The target is a phage protein containing an ABA sandwich domain. Its binding site is a stretch of loops that presents aromatic and valine side chains, several acidic residues and exposed backbone.

Target sequence: MNDQQLLELAAKAASMDPPFDKNGVFSAWVGTVEHGHWWDPLNDDGDALRLAVQLDLLIYSYSAEQKCVAKWFAEGFVVEYWHWNQSQGQGAAMRRAIVRAAAEIGKATP

Starting binder, a helical miniprotein of 76 residues: MKLSKEEKKKLKKIIKTTALIIASLAVKKNGGEKEFLRLMRQAYKKVKKLGGDDKEIKKYFQKAMIEAYKIVKKAQ

Backbone model:
């Protein structure tokens, strides 16, 4: 699943503005016209945190194991690993875990 | 899908014109920012179906939206 598909499902889970469907990336503009931005929880900490809060995700950081976990109430969880020598860091792994968990919720959303 | 230089020019003009029309409609309805954003979201969905690179369409649309919104803001 590519990043666009993940974001479409995550946006579905978050009940973002209509017309929302799996093709509706623009419906994910957040904020006002002048102070808003394209929703991007894979690369923006604020967008990721707000997504996790909205969906009541449990997030865990296991630094010794270099992994981040995002879990939702339906007994589901996702794991993202990170490495000290990678350009993307611990934060990127957490954002990706959050987005992947949201995408699983979006798959289950009617 | 890649667009030619000429196709990109036409797409930019279509998006700019659409945003200006939507700004005028939002003003006519006294809808303000909320109505403007609602119409712009619908227009983006239709424009995306015409093809082209998603990142470029987002860029053209954001620029056109911010510029056309000045009309809505002035009328408030």
């Amino acid at each position: 699943m590519n990043d666009q598909q993940l974001l479409e499902l995550a946006a579905k889970a978050a009940s973002m503005d209509p017309p929302f469907d799996k093709n509706g990336v623009f419906s994910a503009w957040v904020g006002t016209v002048e102070h808003g931005h394209w929703w991007d929880p894979l690369n923006d900490d604020g967008d990721a945190l707000r997504l996790a809060v909205q969906l009541d995700l449990l997030i865990y950081s296991y630094s010794a194991e270099q992994k981040c976990v995002a879990k939702w109430f339906a007994e589901g969880f996702v794991v993202e690993y990170w490495h000290w020598n990678q350009s993307q860091g611990q934060g990127a792994a957490m954002r990706r875990a959050i987005v992947r968990a949201a995408a699983e919720i979006g798959k289950a959303t009617p | 899908m890649k667009l030619s230089k000429e196709e990109k020019k036409k797409l930019k003009k279509i998006i700019k014109t659409t945003a200006l029309i939507i700004a005028s409609l939002a003003v006519k309805k006294n809808g303000g920012e909320k109505e403007f954003l609602r119409l712009m979201r619908q227009a983006y969905k239709k424009v995306k179906k015409l093809g082209g690179d998603d990142k470029e369409i987002k860029k053209y649309f954001q620029k056109a939206m911010i510029e056309a919104y000045k009309i809505v803001k002035k009328a408030q």

The site runs from Asp17 to Trp38 of the target, and the binder meets it with helices 2 and 3. Nothing here has been assayed: all structures and effects on binding are model predictions. Mutations always refer to the binder, and each variant is compared with the parent sequence, the best design up to that point.

## Variant 1: R38K+Y44R

On helix 2, Arg38 has no lasting contact with the target, while Tyr44 rests against target Phe26 and Trp38. When you put R38K+Y44R into the binder, predicted affinity falls. No reliable bound structure emerges, but a plausible cost is replacing an aromatic ring with a charge beside two target rings.

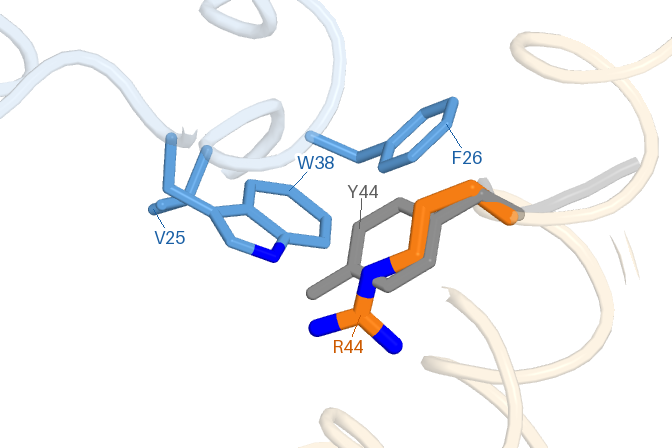
Y44R laid onto the parent's pose, with the old side chain gray, the new one orange, and target Val25, Phe26 and Trp38 blue. Each close-up shows one of several predicted models, with close polar atoms joined by dashes; only those that persist from model to model count as bonds in the text.

## Variant 2: Y44R+K48A+Q62K

Besides Tyr44, this changes Lys48, which grazes target Gln4 and Val25, and helix 3's Gln62, which lies against target Trp29 and hydrogen-bonds to target Trp38. Our model estimates that the combination diminishes binding. The new contacts are uncertain, though two positions facing the target's aromatic residues are disturbed at once.

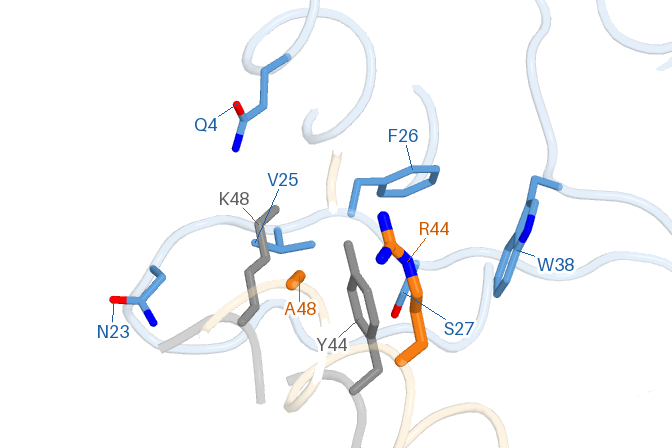
Y44R+K48A near target Gln4, Val25, Phe26 and Trp38.

## Variant 3: N30E+Y44R+Y69W

Y44R now comes with mutations at Asn30, a loop residue without a steady partner, and Tyr69, which touches target Val33 and Glu34 from helix 3. In this variant, predicted recognition of the target is poorer, and the binder cannot be placed with confidence. Y44R is the common suspect so far, although it has not been tried alone.

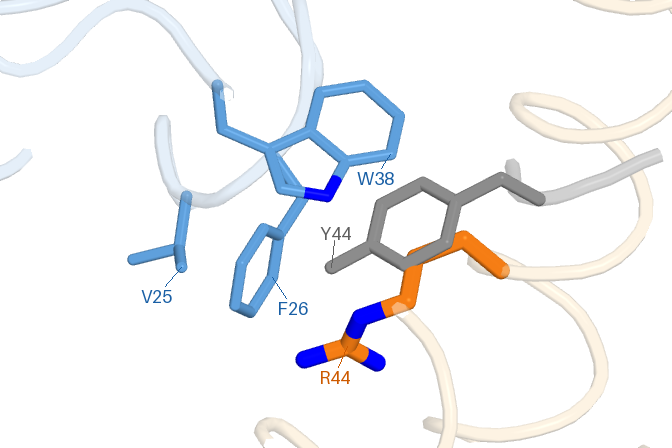
Y44R beside target Val25, Phe26 and Trp38.

## Variant 4: R41K+Q62K

Arg41 on helix 2 forms a salt bridge with target Asp17, and binder Gln62 contacts target Trp29 and Trp38. On our reading of the prediction, R41K+Q62K is a loss for binding. The complex is unresolved. Lysine keeps the charge at position 41, but its shorter reach and fewer hydrogen-bond donors may matter.

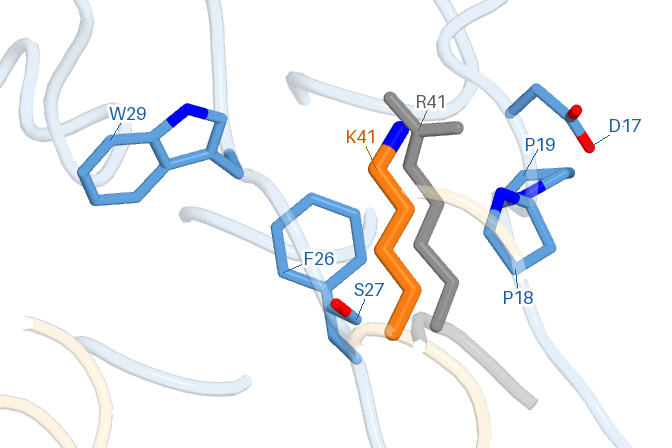
R41K among target Asp17, Pro18, Ser27 and Trp29.

## Variant 5: M40F+K73R

Met40 on helix 2 makes no regular target contact, whereas Lys73 on helix 3 pairs with target Glu34. Against the parent sequence, M40F+K73R is predicted to give a poorer binder, with no dependable pose. Arginine could in principle keep the salt bridge, so the rigid phenylalanine may be upsetting the binder's own packing.

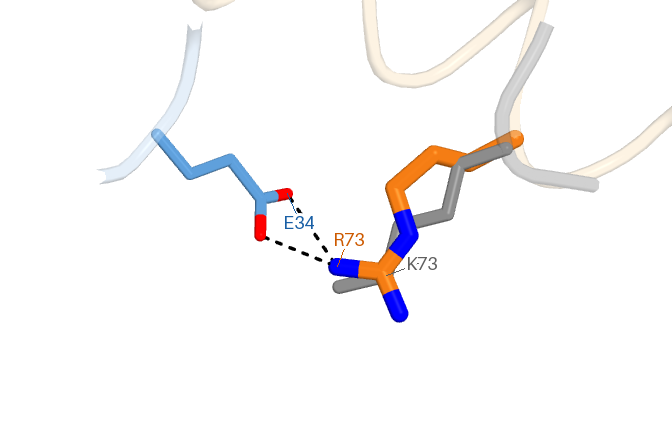
K73R next to target Glu34.

## Variant 6: Y44R+Q62K+I66V

Binder Tyr44 and Gln62 both contact target Trp38, and Ile66 on helix 3 only brushes target Val33. Putting Y44R+Q62K+I66V into the binder lowers its computed affinity. The bound arrangement is unclear, but two added positive charges may be a poor match for this aromatic patch.

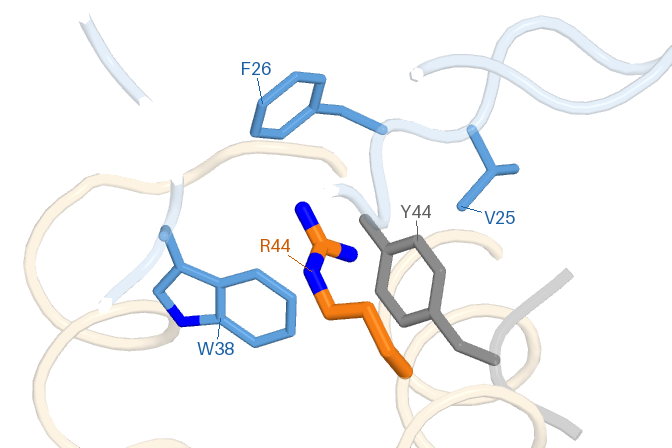
Y44R with target Val25, Phe26 and Trp38.

## Variant 7: L37Y+M40V+Q42M+K58T

Leu37 on helix 2 sits against target Val33, and Lys58 on helix 3 against target Trp38; binder Met40 and Gln42 lack steady partners. The model estimates that these mutations greatly diminish binding. It offers no trustworthy pose, so crowding by tyrosine and lost reach at position 58 are only possible explanations.

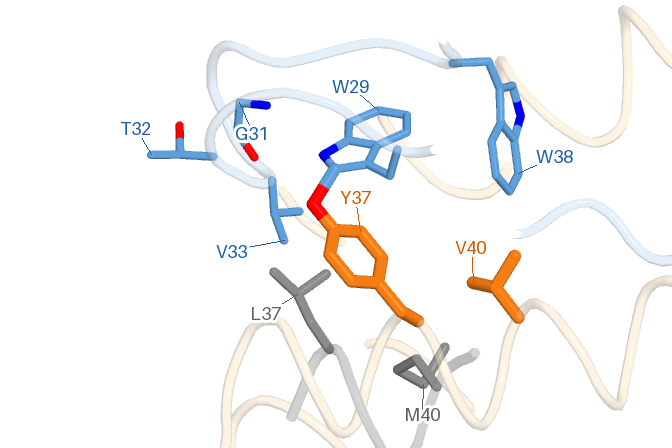
L37Y+M40V near target Trp29, Thr32, Val33 and Trp38.

## Variant 8: F36M+Y44F

Phe36 on helix 2 contacts target Val33, and binder Tyr44 meets target Phe26 and Trp38. In the F36M+Y44F variant, modelled recognition is poorer and the docking is uncertain. Both mutations are conservative, which suggests that the ring at 36, the hydroxyl at 44, or both supply more than general hydrophobicity. The starting design remains the parent sequence.

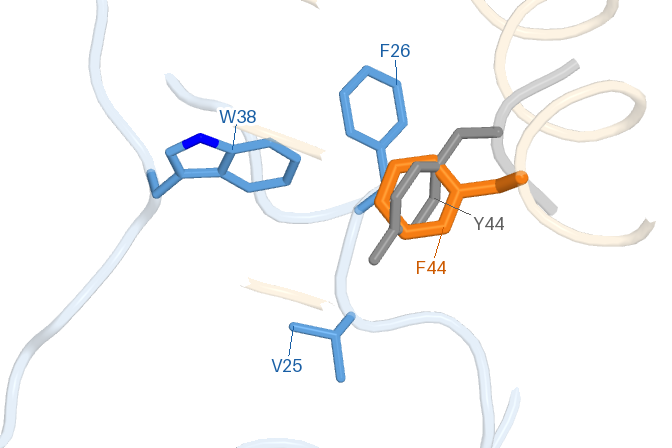
Y44F laid onto the parent's pose, beside target Val25, Phe26 and Trp38.

## Variant 9: L37I+K45Q+I71E

Binder Leu37 touches target Val33, while Lys45 on helix 2 and Ile71 on helix 3 have no persistent target contacts. As we read the prediction, L37I+K45Q+I71E is a large gain for binding, and it becomes the parent sequence.

Ile37 reaches target Trp29 as well as Val33. Gln45 lies against target Gly24 and Val25 and hydrogen-bonds to the latter's backbone, while Glu71 stays out of the interface. Binder Arg41 gains target Phe20 and the Ser27 backbone, and binder Lys70 meets target Glu34. Some helix 3 contacts lapse, including Gln62's hydrogen bond to target Trp38. A closer fit of helix 2 to the loops probably explains the gain, but no single mutation can be credited.

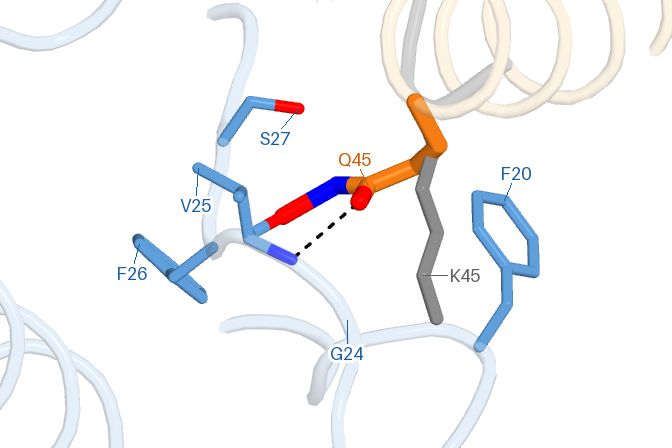
K45Q near target Gly24, Val25 and Ser27, with the old binder laid onto the new pose.

## Variant 10: E33S+R38M+R41Y

Glu33 on helix 2 contacts target Thr32 and hydrogen-bonds to the Val33 backbone. Binder Arg38 skims target Phe20, and Arg41 bonds to the backbone of target Pro18 and Ser27. When you introduce E33S+R38M+R41Y, predicted affinity falls sharply.

The binder shifts. Ser33 and Met38 hardly reach the target, and although Tyr41 contacts target Val25 through Ser27 and Trp38, binder Gln45 loses its backbone bond. The ring's new contacts, including a bond to the target Phe26 backbone, apparently cannot replace the earlier polar anchors.

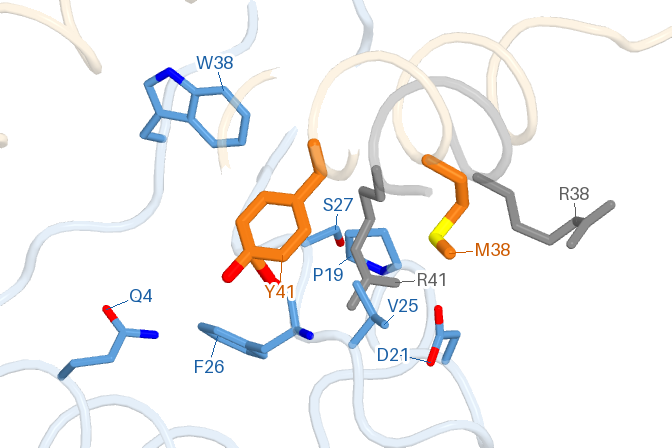
R41Y+R38M with target Asp21, Val25, Phe26, Ser27 and Trp38.

## Variant 11: Q45R+K70E

Binder Gln45 holds the backbone of target Val25, and Lys70 on helix 3 leans on target Glu34. Our model estimates that Q45R+K70E weakens binding. Arg45 still touches target Val25 but bonds to Ser27 instead, Glu70 loses hold of the target, and binder Arg41 leaves target Phe20. Repulsion between Glu70 and target Glu34 is a likely contributor.

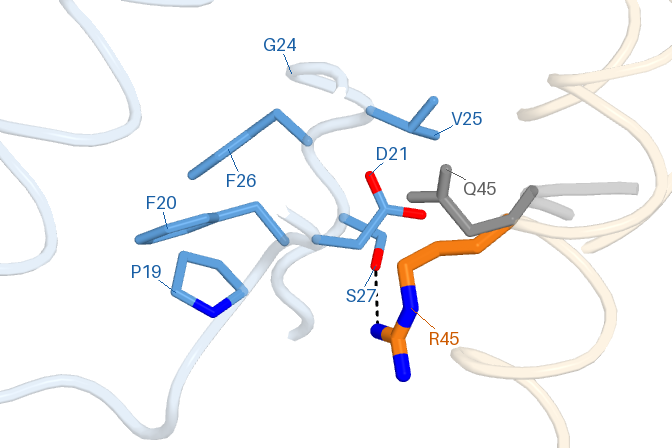
Q45R among target Phe20, Gly24, Val25 and Ser27.

## Variant 12: K48I+K58F

Lys48 on helix 2 contacts target Val25. Binder Lys58 lies along target Trp38 and hydrogen-bonds to it through its own backbone. In the K48I+K58F variant, recognition is predicted to be much poorer, with no settled pose. Flexible lysines may fit these surfaces in a way that branched or rigid hydrophobic side chains cannot.

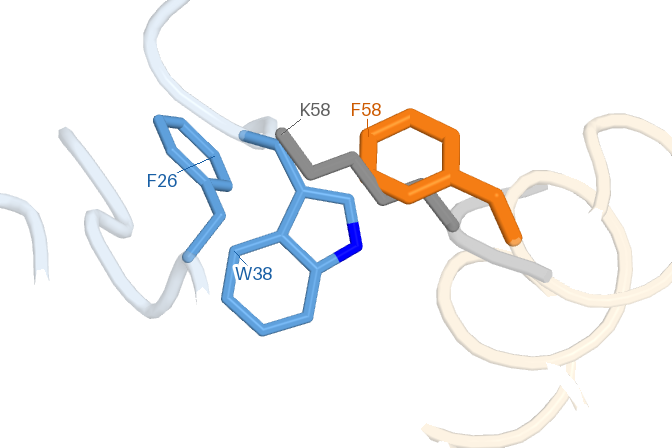
K58F beside target Phe26 and Trp38.

## Variant 13: E33S+R38Y+Q42Y+Q45H

Binder Glu33 and Gln45 bond to the target backbone at Val33 and Val25, respectively. Binder Arg38 just reaches target Phe20, and Gln42 has no stable partner. We read the prediction for this set as a large loss for binding. Its contacts cannot be assigned, but replacing both backbone-binding residues could loosen helix 2 at two points.

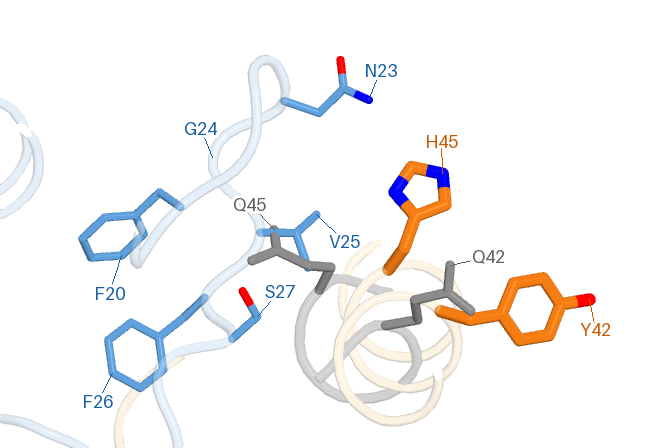
Q45H+Q42Y near target Phe20, Gly24, Val25 and Ser27.

## Variant 14: R38K+Y69W

Binder Arg38 is at the edge of target Phe20, and Tyr69 rests on target Val33. Against the parent sequence, R38K+Y69W is predicted to give a better binder, and both mutations are carried forward.

Lys38 settles against target Phe20, and Trp69 keeps the contact with target Val33. Binder Tyr44 adds target Val25, and Lys73 regains its salt bridge with target Glu34. The broader ring may cover the valine better, though the two mutations are not separated. Each appeared earlier in a losing variant with Y44R, which adds to the suspicion of that mutation.

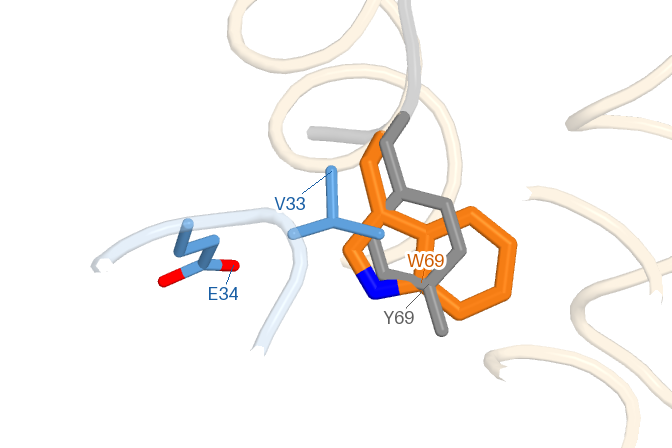
Y69W beside target Val33 and Glu34.

## Variant 15: F36E+R41M+K58R

Binder Phe36 covers target Val33. Arg41 pairs with target Asp17 and bonds to the Pro18 and Ser27 backbone, while binder Lys58 engages target Trp38 and the Phe26 backbone. With F36E+R41M+K58R in the binder, expected affinity drops steeply and no convincing complex is found. Methionine cannot reproduce arginine's polar bonds, and glutamate puts a charge beside a valine; either could be costly.

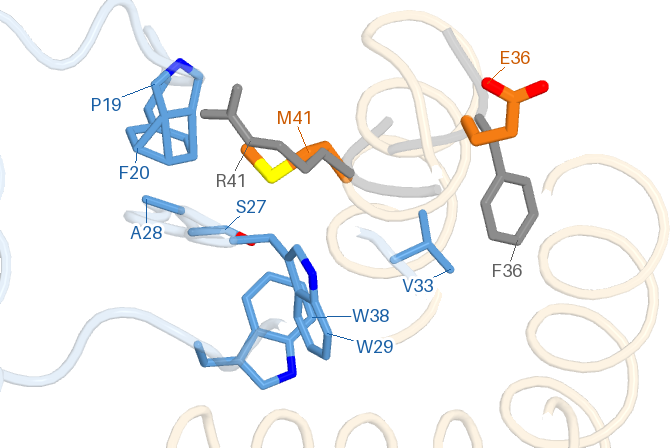
R41M+F36E with target Phe20, Ser27, Trp29, Val33 and Trp38.

## Variant 16: K38E+K55T+K58L+F61R

Binder Lys38 touches target Phe20. On helix 3, Lys55 has no steady partner, Lys58 bonds to target Phe26 and Trp38, and Phe61 contacts that same tryptophan. The model estimates that this combination strongly reduces binding.

Glu38, Thr55 and Leu58 make no lasting contacts, although Arg61 still meets target Trp38. Binder Arg41 also loses its bond to the target Ser27 backbone. Losing the Lys58 interactions probably matters, as may the reduced positive charge facing an acidic site.

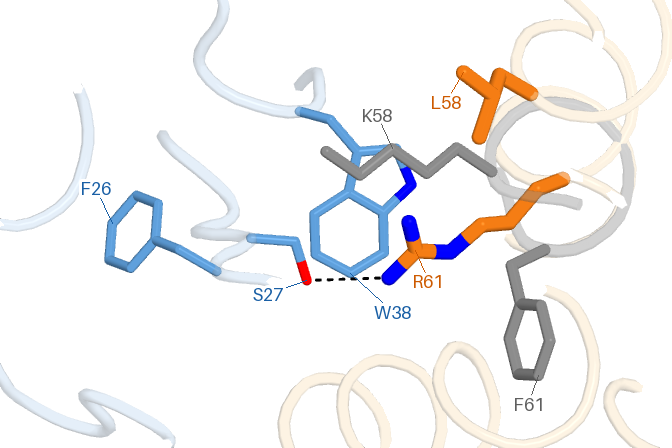
F61R+K58L near target Phe26, Ser27 and Trp38.

## Variant 17: S24A+K48A+Q62K+I66V

Ser24 on helix 1 makes no steady target contact, and binder Lys48 touches target Val25. Gln62 meets target Trp29, His37 and Trp38, while Ile66 grazes target Val33 and Glu34. In this variant, predicted recognition is better, and all four mutations enter the parent sequence.

Ala24 stays off the target, Ala48 retains target Val25, Lys62 keeps target Trp29 and His37, and Val66 now sits against target Val33. Binder Tyr44 gains target Trp38 and Gln45 gains target Asp21, while binder Lys38 and Arg41 give up their aromatic contacts. Smaller side chains at 48 and 66 may let the helices seat more closely. K48A, Q62K and I66V all occurred in earlier losses, so their companion mutations or the background seem to matter.

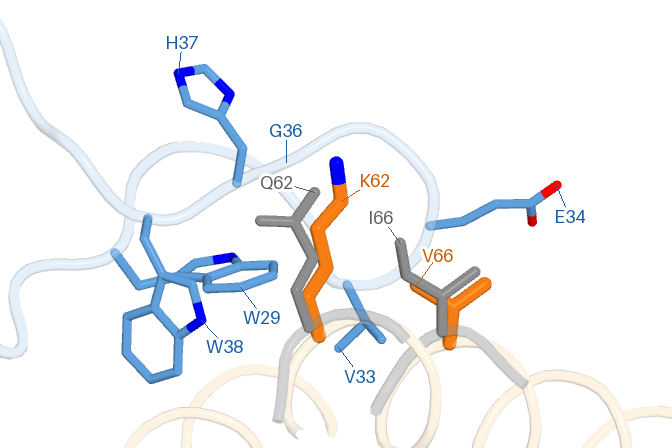
Q62K+I66V with target Trp29, Val33, His37 and Trp38.

## Variant 18: E33R+F36Q+F61L

Binder Glu33 and Phe36 both engage target Val33, and Phe61 lightly touches target Trp38. As we see the prediction, E33R+F36Q+F61L is a major loss for binding. The pose is unreliable, but arginine cannot accept a backbone hydrogen bond as glutamate can, and glutamine offers the valine less nonpolar surface.

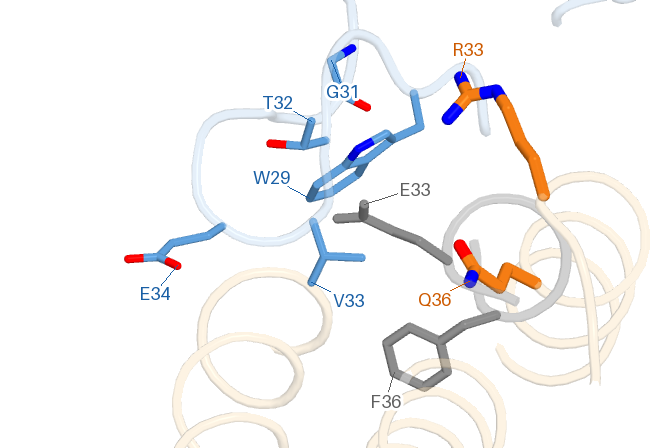
E33R+F36Q laid onto the parent's pose, near target Trp29, Thr32, Val33 and Glu34.

## Variant 19: E33V+F36S+Y44T+K58Q

Binder Glu33 and Phe36 hold target Val33, Tyr44 spans target Val25, Ser27 and Trp38, and Lys58 bonds to target Phe26 and Trp38. Against the parent sequence, these mutations are predicted to leave a far poorer binder. No clear pose results, probably because shorter side chains withdraw contacts from both parts of the site.

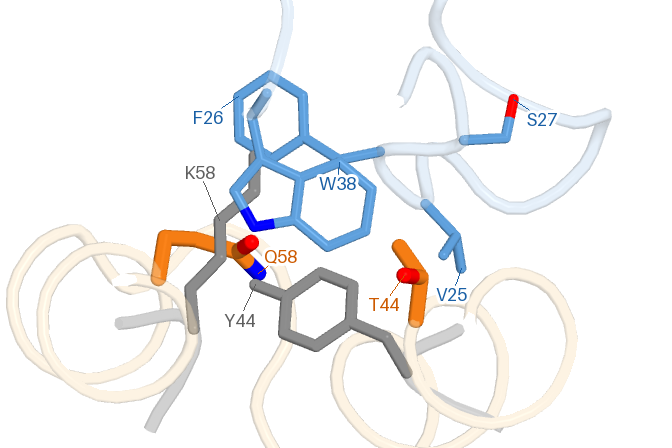
Y44T+K58Q beside target Val25, Phe26, Ser27 and Trp38.

## What the predictions favor

The best design combines variants 9, 14 and 17, giving S24A+L37I+R38K+K45Q+K48A+Q62K+I66V+Y69W+I71E. It is predicted to bind far better than the start, with a confidently modelled interface.

Final sequence: MKLSKEEKKKLKKIIKTTALIIAALAVKKNGGEKEFIKLMRQAYQKVAKLGGDDKEIKKYFKKAMVEAWKEVKKAQ

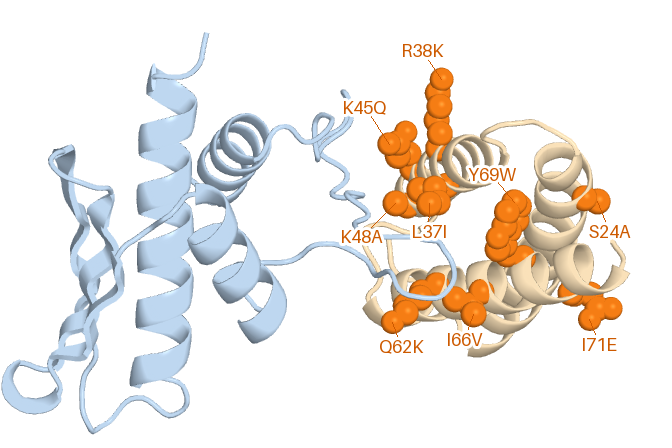
The final complex, with the target pale blue, the binder pale orange and side chains that differ from the start as orange spheres.

The predictions favor a nonpolar cradle around target Val33 and Trp29, built from binder Phe36, Ile37, Met65, Val66 and Trp69. Around target Val25, His37 and Trp38, they favor a tyrosine at binder position 44 and long, flexible side chains at 58 and 62, both lysine here. Alanine suffices at 48.

They also favor polar side chains that can hydrogen-bond to the exposed loops: binder Glu33 to target Val33, Arg41 to target Pro18 and Ser27, Gln45 to target Val25 or Ser27, and Lys58 to target Phe26. Lysine at binder position 70 suits target Glu34.

Because mutations always came in groups, individual preferences remain inferences. With that caveat, the predictions argue against replacing binder Glu33, Arg41, Tyr44 or Lys58, removing the ring at position 36, or placing an acid opposite target Glu34.